# Shaping a minibinder for nitrilotriacetate monooxygenase component B

Target, nitrilotriacetate monooxygenase component B: MSMSMIAEDTLMCDSPWGHTEFESKTLRNLLGCYPTGVAVVTTRTADGRDVGVTINSFASLSLDPPLVLWSLVNHSPNLAVFRDCQHFTINILGKDHQELAMRFANPRIENKFEDVAIHITPEGIPALHGAIATLVCENHKQDHIGDHLLMVGHVRRIGSETGKPLVFHSGAFTALHEAR

Starting minibinder: GEYVDLNGALEFEILPDGKIEIWVQPGGNIPVQFEEKVETPEEAKEILYEIVKQFPEEVQKKFAKVAKKYLKKGELDDFTEKVLKELVEELEN

The two are predicted to dock like this:
Amino acid sequence: MSMSMIAEDTLMCDSPWGHTEFESKTLRNLLGCYPTGVAVVTTRTADGRDVGVTINSFASLSLDPPLVLWSLVNHSPNLAVFRDCQHFTINILGKDHQELAMRFANPRIENKFEDVAIHITPEGIPALHGAIATLVCENHKQDHIGDHLLMVGHVRRIGSETGKPLVFHSGAFTALHEAR
Amino acid sequence: GEYVDLNGALEFEILPDGKIEIWVQPGGNIPVQFEEKVETPEEAKEILYEIVKQFPEEVQKKFAKVAKKYLKKGELDDFTEKVLKELVEELEN
């Protein structure tokens, strides 16, 4: 790697203070430099329909009380379900779950839960078998911010299995590895 | 083909080899990419409509509004123009 290439370009743009005007796609690409895990958030509607959505917006928030956050874009087909549900499960995915991640992200898949191994939590909602971490949450607080609904979950149940995480970085799924 | 971006949620391009490339982001900034063969604008519109109708009605109205801006601008090739015209017609009926 040539460190001199980076140092020679003191201005990464046409301004010493960066860009104040930018397109949403440019911002999204820049945000992709920050690697994330991948999770599927699942719940069950009052009429018994299972719903799930793949996200990369999960983050920790508090240990006492035990709170987590995630966000769902306002145009999501699942917005009303997750806005109104009492509980949801955050299913953190392992490195071998790329197809599962794409399944819950793909709007053209009609029967998303068909042949997907689940169990039903005491709260009456699905959790995905094989998730490397499972957080069953009460729907604690929400806030409409920009083009997303910010969701705060109060963690009530946790579970884990052995596994390495699925990673999302720069628009692509990848995994962790050790440098030599 | 012209690259069309419907409010950051659904992006597509009609390719010269008779395919449509689609990117959709229904929930978490993780895009789903797929492509299909399309021989007619009707085929492309049907695929896009199946996706678009999964979104809430207020979002579908935004998609139609953005599509109309593309049509008013008048910079689309004939195939893409017809796809968007048919999509708008479907969304508004």

All structures here are modeled, and the effects on binding are estimates that have not been tested by experiment.

## The central loop and neighboring strands

Problem: The starting binder is the first template. What does Y3W+G27S+F34I+F55L do, changing three loop positions and Phe34 in strand 4?

Solution: Predicted binding is about the same, so the template stays. Ser27 adds a hydroxyl that hydrogen-bonds to the backbone of target Thr54, and Ile34 lies against target Asn106, Pro107 and Arg108. Leu55 shifts from target His75 to Pro77, while Trp3 finds no lasting partner. Binder Glu11 loses its salt bridge to target Arg28, so gains and losses may cancel.

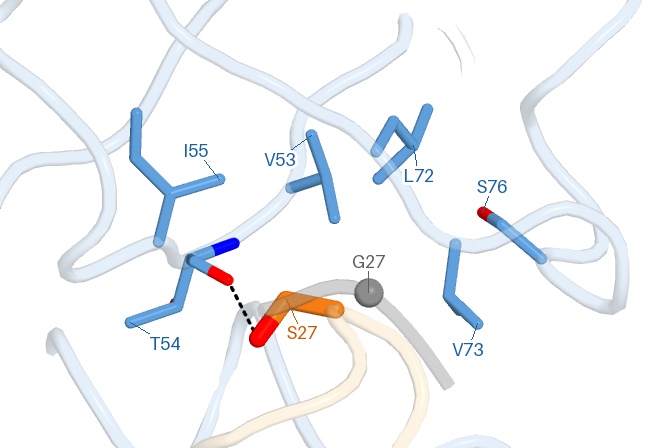
G27S, with the old residue in gray, the new side chain in orange, and target residues including Thr54 and Ile55 in blue. Only one of the repeated predictions is pictured each time, with dashes for its possible hydrogen bonds; the description keeps to bonds found in a majority of the models.

Problem: How does A9V+Q54H, in strand 2 and helix 1, affect binding?

Solution: It is expected to make little difference and is set aside. Val9 rests on target His75 just as alanine did. Position 54 trades packing on target Pro107 for a hydrogen bond to Glu110.

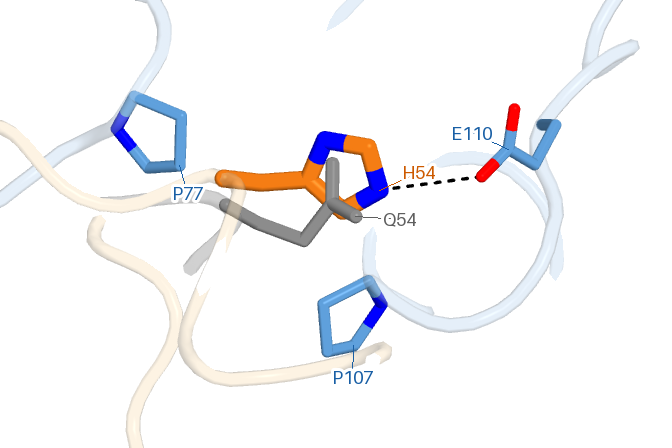
Q54H with target Pro77, Pro107 and Glu110.

Problem: What if that pair is joined by mutations in strand 4 and helix 2, giving A9V+V32I+Q54H+K62E?

Solution: This mutant is predicted to strengthen binding and becomes the template. Ile32, one carbon larger than valine, keeps target Met102 and Ala105, leaves Asn106 and reaches Phe168 and Phe173. His54 now hydrogen-bonds to the backbone of target Pro107, while position 62 remains without a stable contact. Since A9V+Q54H alone is neutral, fuller hydrophobic packing by Ile32 is a plausible cause, though K62E may contribute.

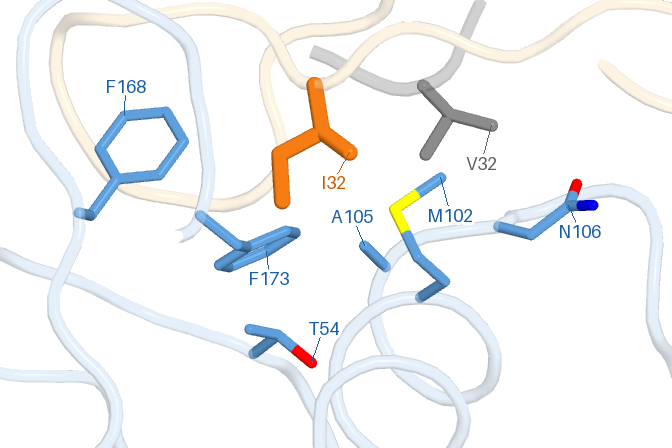
V32I with target residues including Met102, Ala105, Phe168 and Phe173.

## Helix 1 and the surrounding sheet and loops

Problem: What follows from V9H+I51E, in strand 2 and helix 1?

Solution: Binding is predicted to weaken sharply, and the mutant is dropped. In the template, Val9 touches target His75, and Ile51 covers target Pro107 and Arg108. Glutamate might seem a good partner for arginine, but burying its charge against proline could be costly. The mutant cannot be placed reliably on the target, so this remains an inference.

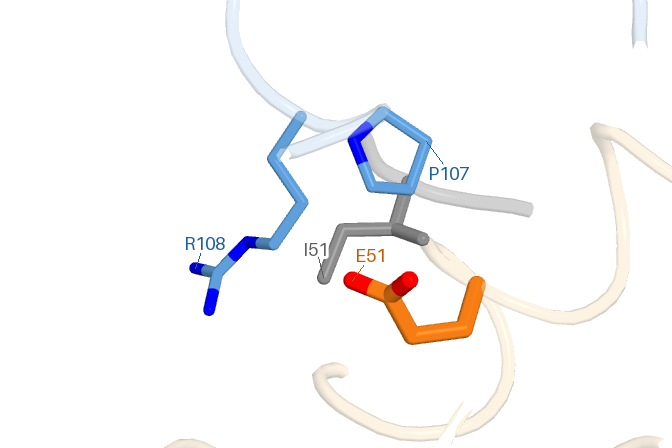
I51E with target Pro107 and Arg108.

Problem: Does P31N+E50D, in the central loop and helix 1, alter binding?

Solution: No appreciable change is predicted, and the template stands. Asn31 leans on target Arg28 as proline did. The shorter Asp50 forms a salt bridge with target Arg108 and no longer sits close to the like-charged Glu110. These contacts look favorable and do not explain the flat result.

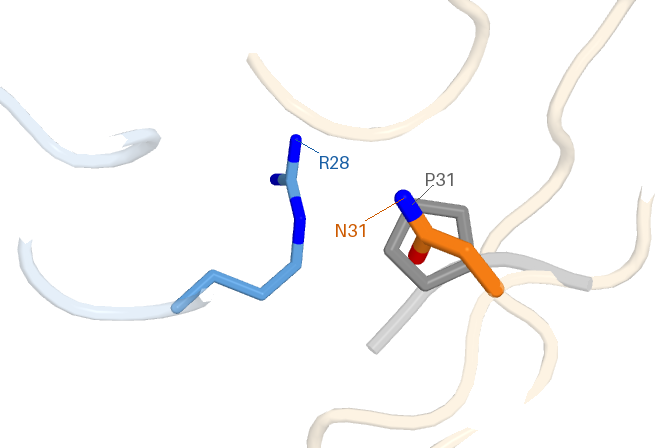
P31N with target Arg28.

Problem: How does I14L+E21D+V24P fare in strands 2 and 3?

Solution: It is expected to hurt binding and is not kept. No dependable bound structure emerges. Of the original residues, only Val24 steadily touches the target, at Pro107. Proline lacks the backbone NH used in strand pairing, so it may disturb the binder's sheet.

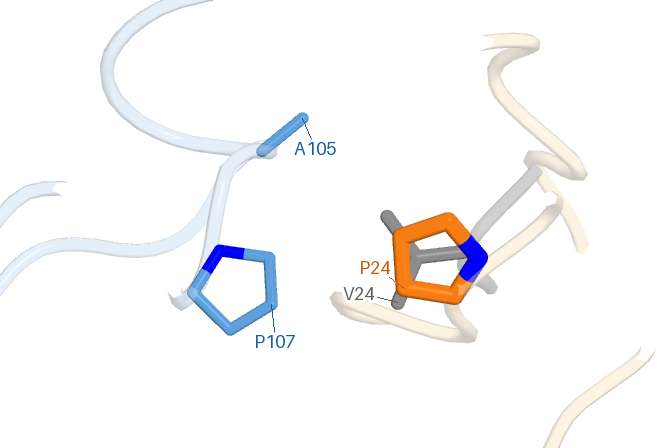
V24P with target Ala105 and Pro107.

Problem: What about E11W+F55N, in strand 2 and the loop after helix 1?

Solution: The pair is predicted to weaken binding, so the template stays. Tryptophan cannot reproduce Glu11's salt bridge with target Arg28, and asparagine offers less nonpolar surface than Phe55 lays against target His75 and Pro77. Either loss could matter, but the mutant's position on the target is uncertain.

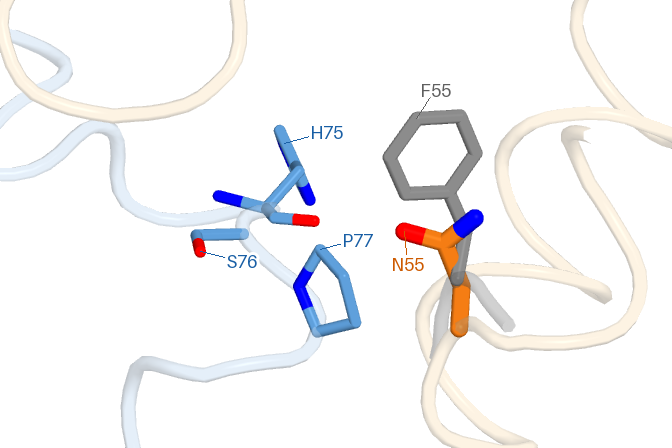
F55N with target His75, Ser76 and Pro77.

Problem: G8R+F34E+H54W alters an early loop, strand 4 and helix 1. What happens?

Solution: It is expected to hurt binding badly and is discarded. Glu34 puts a charge where phenylalanine met target Met102 and Asn106. Trp54 may be too bulky for the place histidine held among target Pro77, Pro107 and Glu110. Without a trustworthy model of the complex, neither idea is confirmed, and G8R could share the blame.

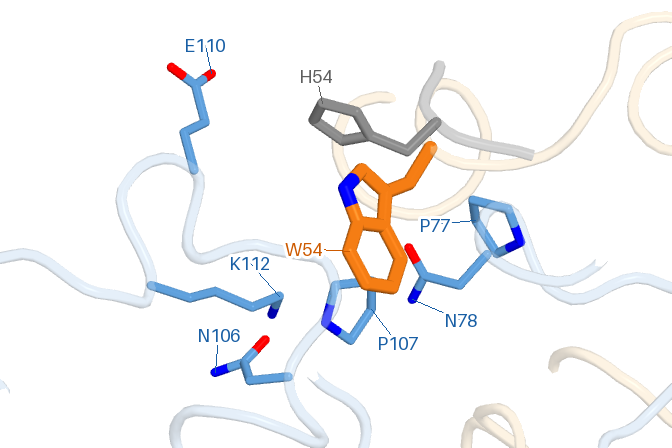
H54W with target residues including Pro77, Pro107 and Glu110.

Problem: What does Q25M+G28E+I30F+F34I do to binding through the central loop and strand 4?

Solution: Weaker binding is predicted, and the template is retained. Gln25 and Gly28 only brush the target near His148, while Ile30 sits on target Phe168 and Phe34 on target Met102 and Asn106. Larger residues at 28 and 30 may crowd the loop, though the new contacts cannot be established.

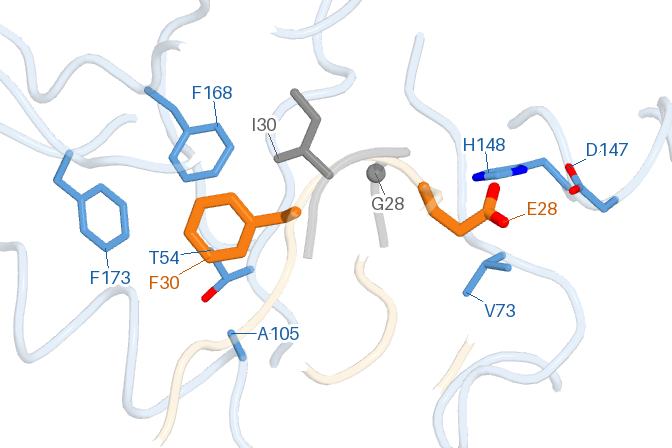
G28E+I30F with target residues including His148, Phe168 and Phe173.

Problem: How does V24I+E36D+I47P, spanning strands 3 and 4 and helix 1, compare?

Solution: It is predicted to weaken binding greatly and is left behind, with no clear bound arrangement. In the template, Val24 meets target Pro107, while Glu36 and Ile47 both engage target Arg108. Pro47 could disrupt the helix, and the shorter Asp36 might strain the salt bridge, but no mutation is isolated.

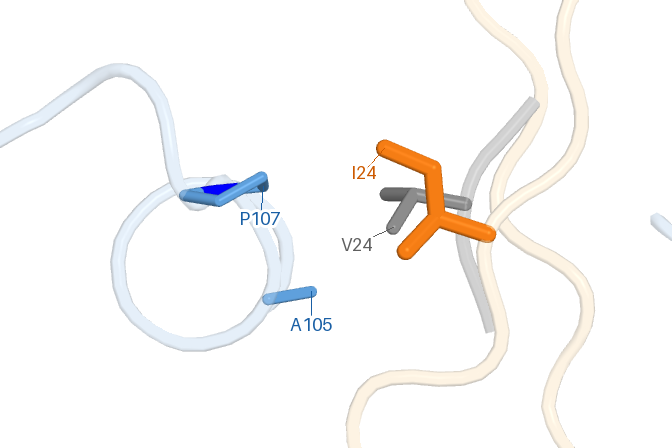
V24I with target Ala105 and Pro107.

## The central loop and the edge facing target Lys25 and Arg28

Problem: What is the effect of P26E+F34Y, in the central loop and strand 4?

Solution: The pair is expected to help binding and gives the new template. Pro26 rested on target Ala105, whereas Glu26 packs against target Val53, hydrogen-bonds to Ser76 and Asn78, and pairs backbone to backbone with Val73. Binder Gly27 gains backbone bonds to target Asn56 and Ser57. Replacing proline frees an NH and relaxes the backbone, which may let the loop settle in. Tyr34 keeps target Asn106 but loses Met102, and its contribution cannot be separated.

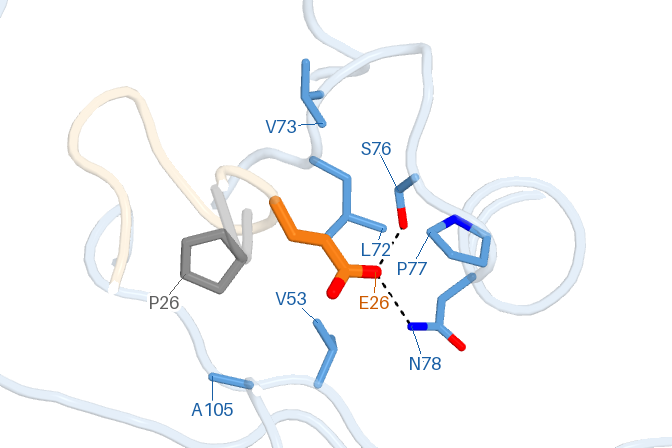
P26E with target residues including Val53, Val73, Ser76 and Asn78.

Problem: Where does D5E+P31I+Q33I+E50K lead, with changes in strand 1, the central loop, strand 4 and helix 1?

Solution: Binding is predicted to weaken, so none is adopted. Glu5 keeps aspartate's charge yet loses the salt bridge to target Lys25, suggesting that length matters. The charge reversal at 50 removes a bridge to target Arg108. Ile31 stays on target Arg28, Ile33 has no steady partner, and binder Glu26 loses its backbone bond to target Val73.

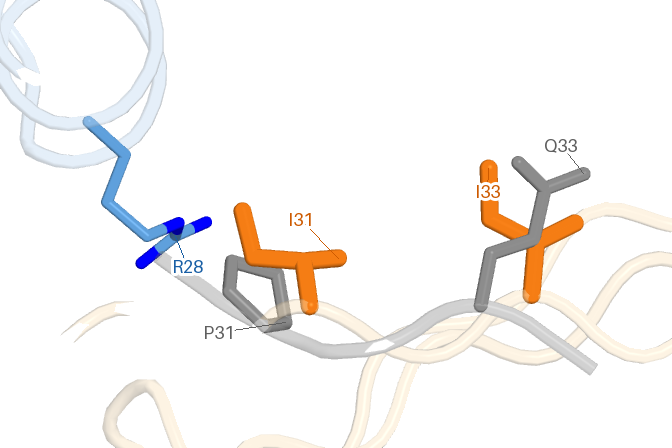
P31I+Q33I with target Arg28.

Problem: What if strand 1, the central loop and strand 4 receive D5Y+P31I+E36W?

Solution: This is expected to hurt binding, and the template holds. Ile31 again preserves the contact with target Arg28. Tyr5 gives up the salt bridge to target Lys25, and Trp36 lies against target Arg108 without glutamate's complementary charge. Aromatic surface seems a poor substitute for these ion pairs.

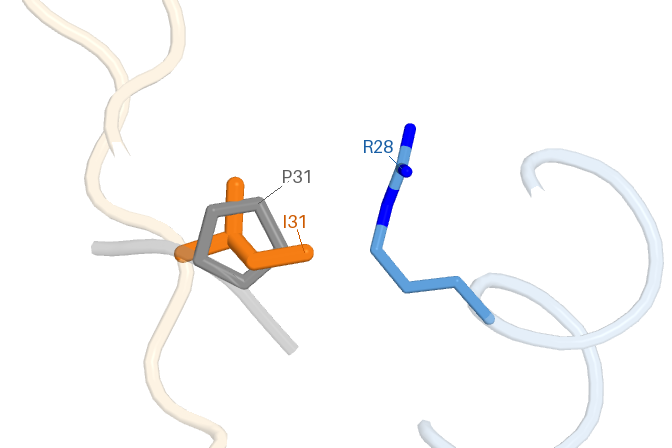
P31I with target Arg28.

Problem: How does Y3P+Q25F+N29L+K53S, at three loop positions and in helix 1, turn out?

Solution: It is predicted to weaken binding and is not carried forward. Phe25 and Leu29 gain packing on target Arg28, but Pro3 loses tyrosine's hydrogen bond to target Lys25, and Ser53 loses a faint touch on target Glu110. The backbones of binder Gly28 and Ile30 also give up hydrogen bonds. These losses may outweigh the added packing and Leu29's new backbone bond to target Asn56.

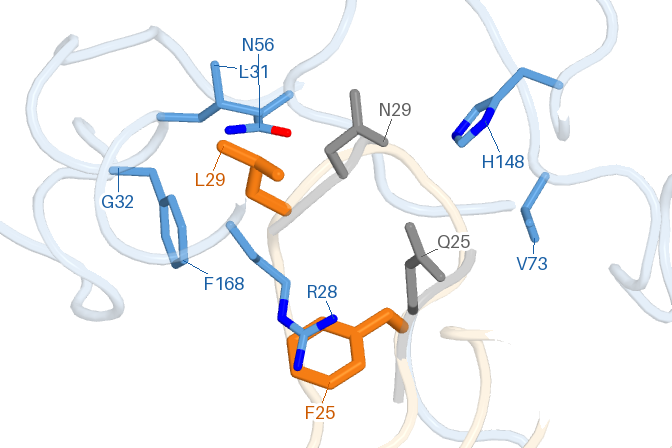
Q25F+N29L with target residues including Arg28, Leu31 and Asn56.

Problem: What do two tyrosines, D5Y+I30Y, do in strand 1 and the central loop?

Solution: They are expected to hurt binding, leaving the template unchanged. Tyr30 reaches target Arg28, Ser170 and Gly171 but loses isoleucine's packing on Leu31 and backbone bond to Asn56. Tyr5 again lacks the bridge to target Lys25. Every mutant replacing Asp5 shares that loss, which suggests it matters, although Asp5 is never changed alone.

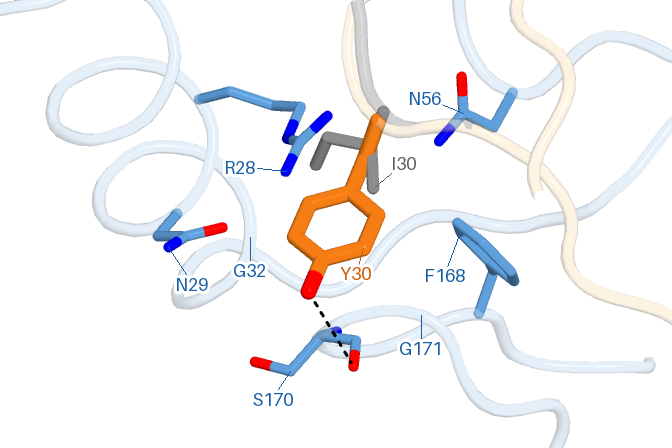
I30Y with target residues including Arg28, Phe168, Ser170 and Gly171.

Problem: G8E+Y34F adds an acid to the early loop and returns phenylalanine to strand 4. What results?

Solution: Binding is predicted to strengthen, and this mutant becomes the template. Without the hydroxyl, Phe34 contacts target Met102 and Ala105 as well as Asn106, plausibly a better match for that largely nonpolar patch. Glu8 only grazes target Ser24 and Arg28, though its charge may suit this basic edge.

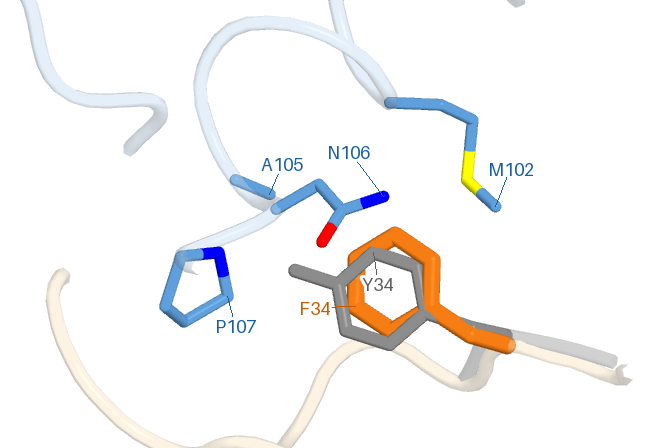
Y34F with target Met102, Ala105, Asn106 and Pro107.

Problem: What happens with E8I+Q25I+K53I, placing isoleucine in two loops and helix 1?

Solution: The combination is expected to hurt binding and is rejected. Ile8 and Ile53 find little or nothing to pack against, and position 25 moves from target Val73 to Arg28. Binder Ile30 loses its hold on target Leu31 and Asn56. Exchanging polar groups for hydrophobic ones probably offers little without a surface to bury them against.

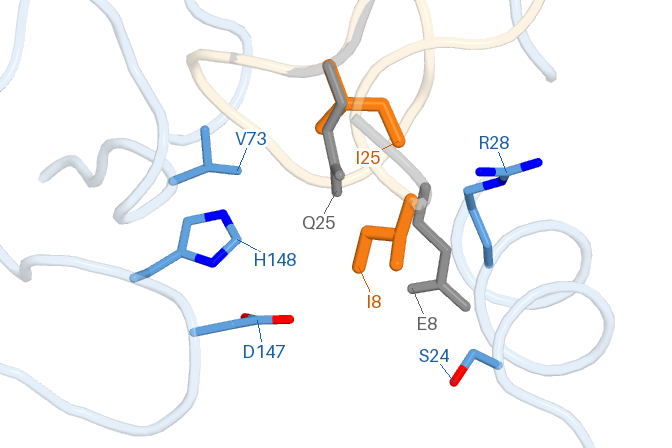
E8I+Q25I with target residues including Ser24, Arg28 and Val73.

Problem: How does V24M+Q33K+V66I, in strands 3 and 4 and helix 2, affect binding?

Solution: It is predicted to strengthen binding and is adopted as the template. The longer, flexible Met24 keeps valine's contact with target Pro107, Lys33 still only skims target Met102, and Ile66 has no stable contact. These contacts do not explain the gain. An indirect adjustment may contribute, since binder Glu8 now hydrogen-bonds to target Ser24, and binder Gln25 to target Asn56.

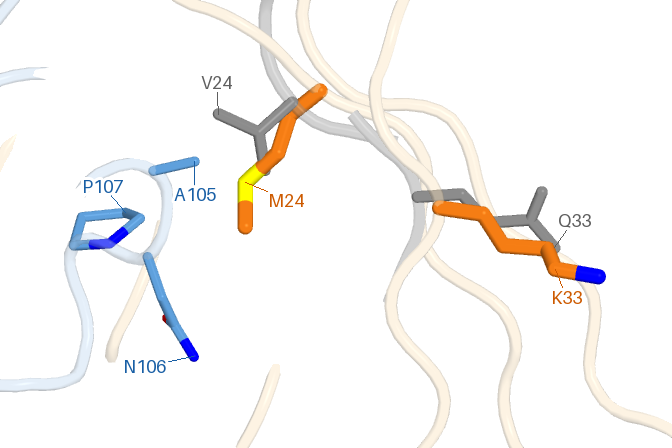
V24M+Q33K with target Ala105, Asn106 and Pro107.

## The whole interface

The best design overall carries G8E+A9V+V24M+P26E+V32I+Q33K+Q54H+K62E+V66I. Its interface is modeled with confidence, and it is predicted to bind far more strongly than the starting binder.

Final sequence: GEYVDLNEVLEFEILPDGKIEIWMQEGGNIPIKFEEKVETPEEAKEILYEIVKHFPEEVQKEFAKIAKKYLKKGELDDFTEKVLKELVEELEN

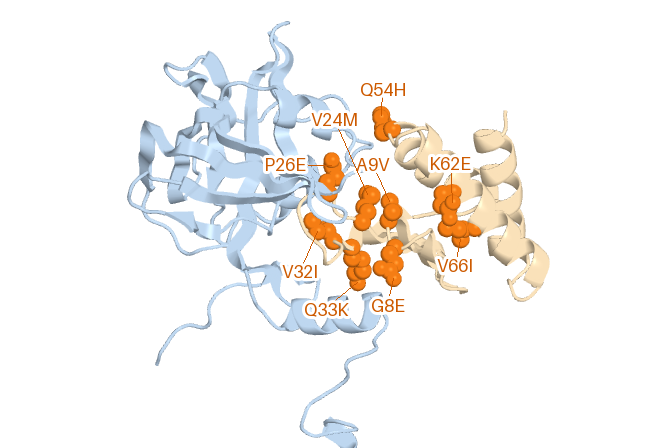
The final complex, with the target in pale blue, the binder in pale orange, and side chains that differ from the start as orange spheres.

The predictions favor a central loop rich in hydrogen bonds, with binder Glu26 engaging target Val73, Ser76 and Asn78, and binder Gln25 and Gly27 engaging the target around Asn56. Beside it, they favor nonpolar side chains: binder Ile30, Ile32 and Phe34 together cover target Leu31, Met102, Ala105, Phe168 and Phe173. Binder Met24, Ile51 and His54 surround target Pro107, while binder Val9 and Phe55 rest on target His75.

At the edges, the predictions favor acids, with binder Asp5, Glu11 and Glu36 paired respectively with target Lys25, Arg28 and Arg108, supported by binder Glu8 and Glu50. Because mutations come in groups, these preferences are inferences. The predictions argue against replacing those acids with hydrophobic or basic residues, putting charge at binder positions 34 or 51, placing aromatics at 30, and introducing proline into strand 3 or helix 1.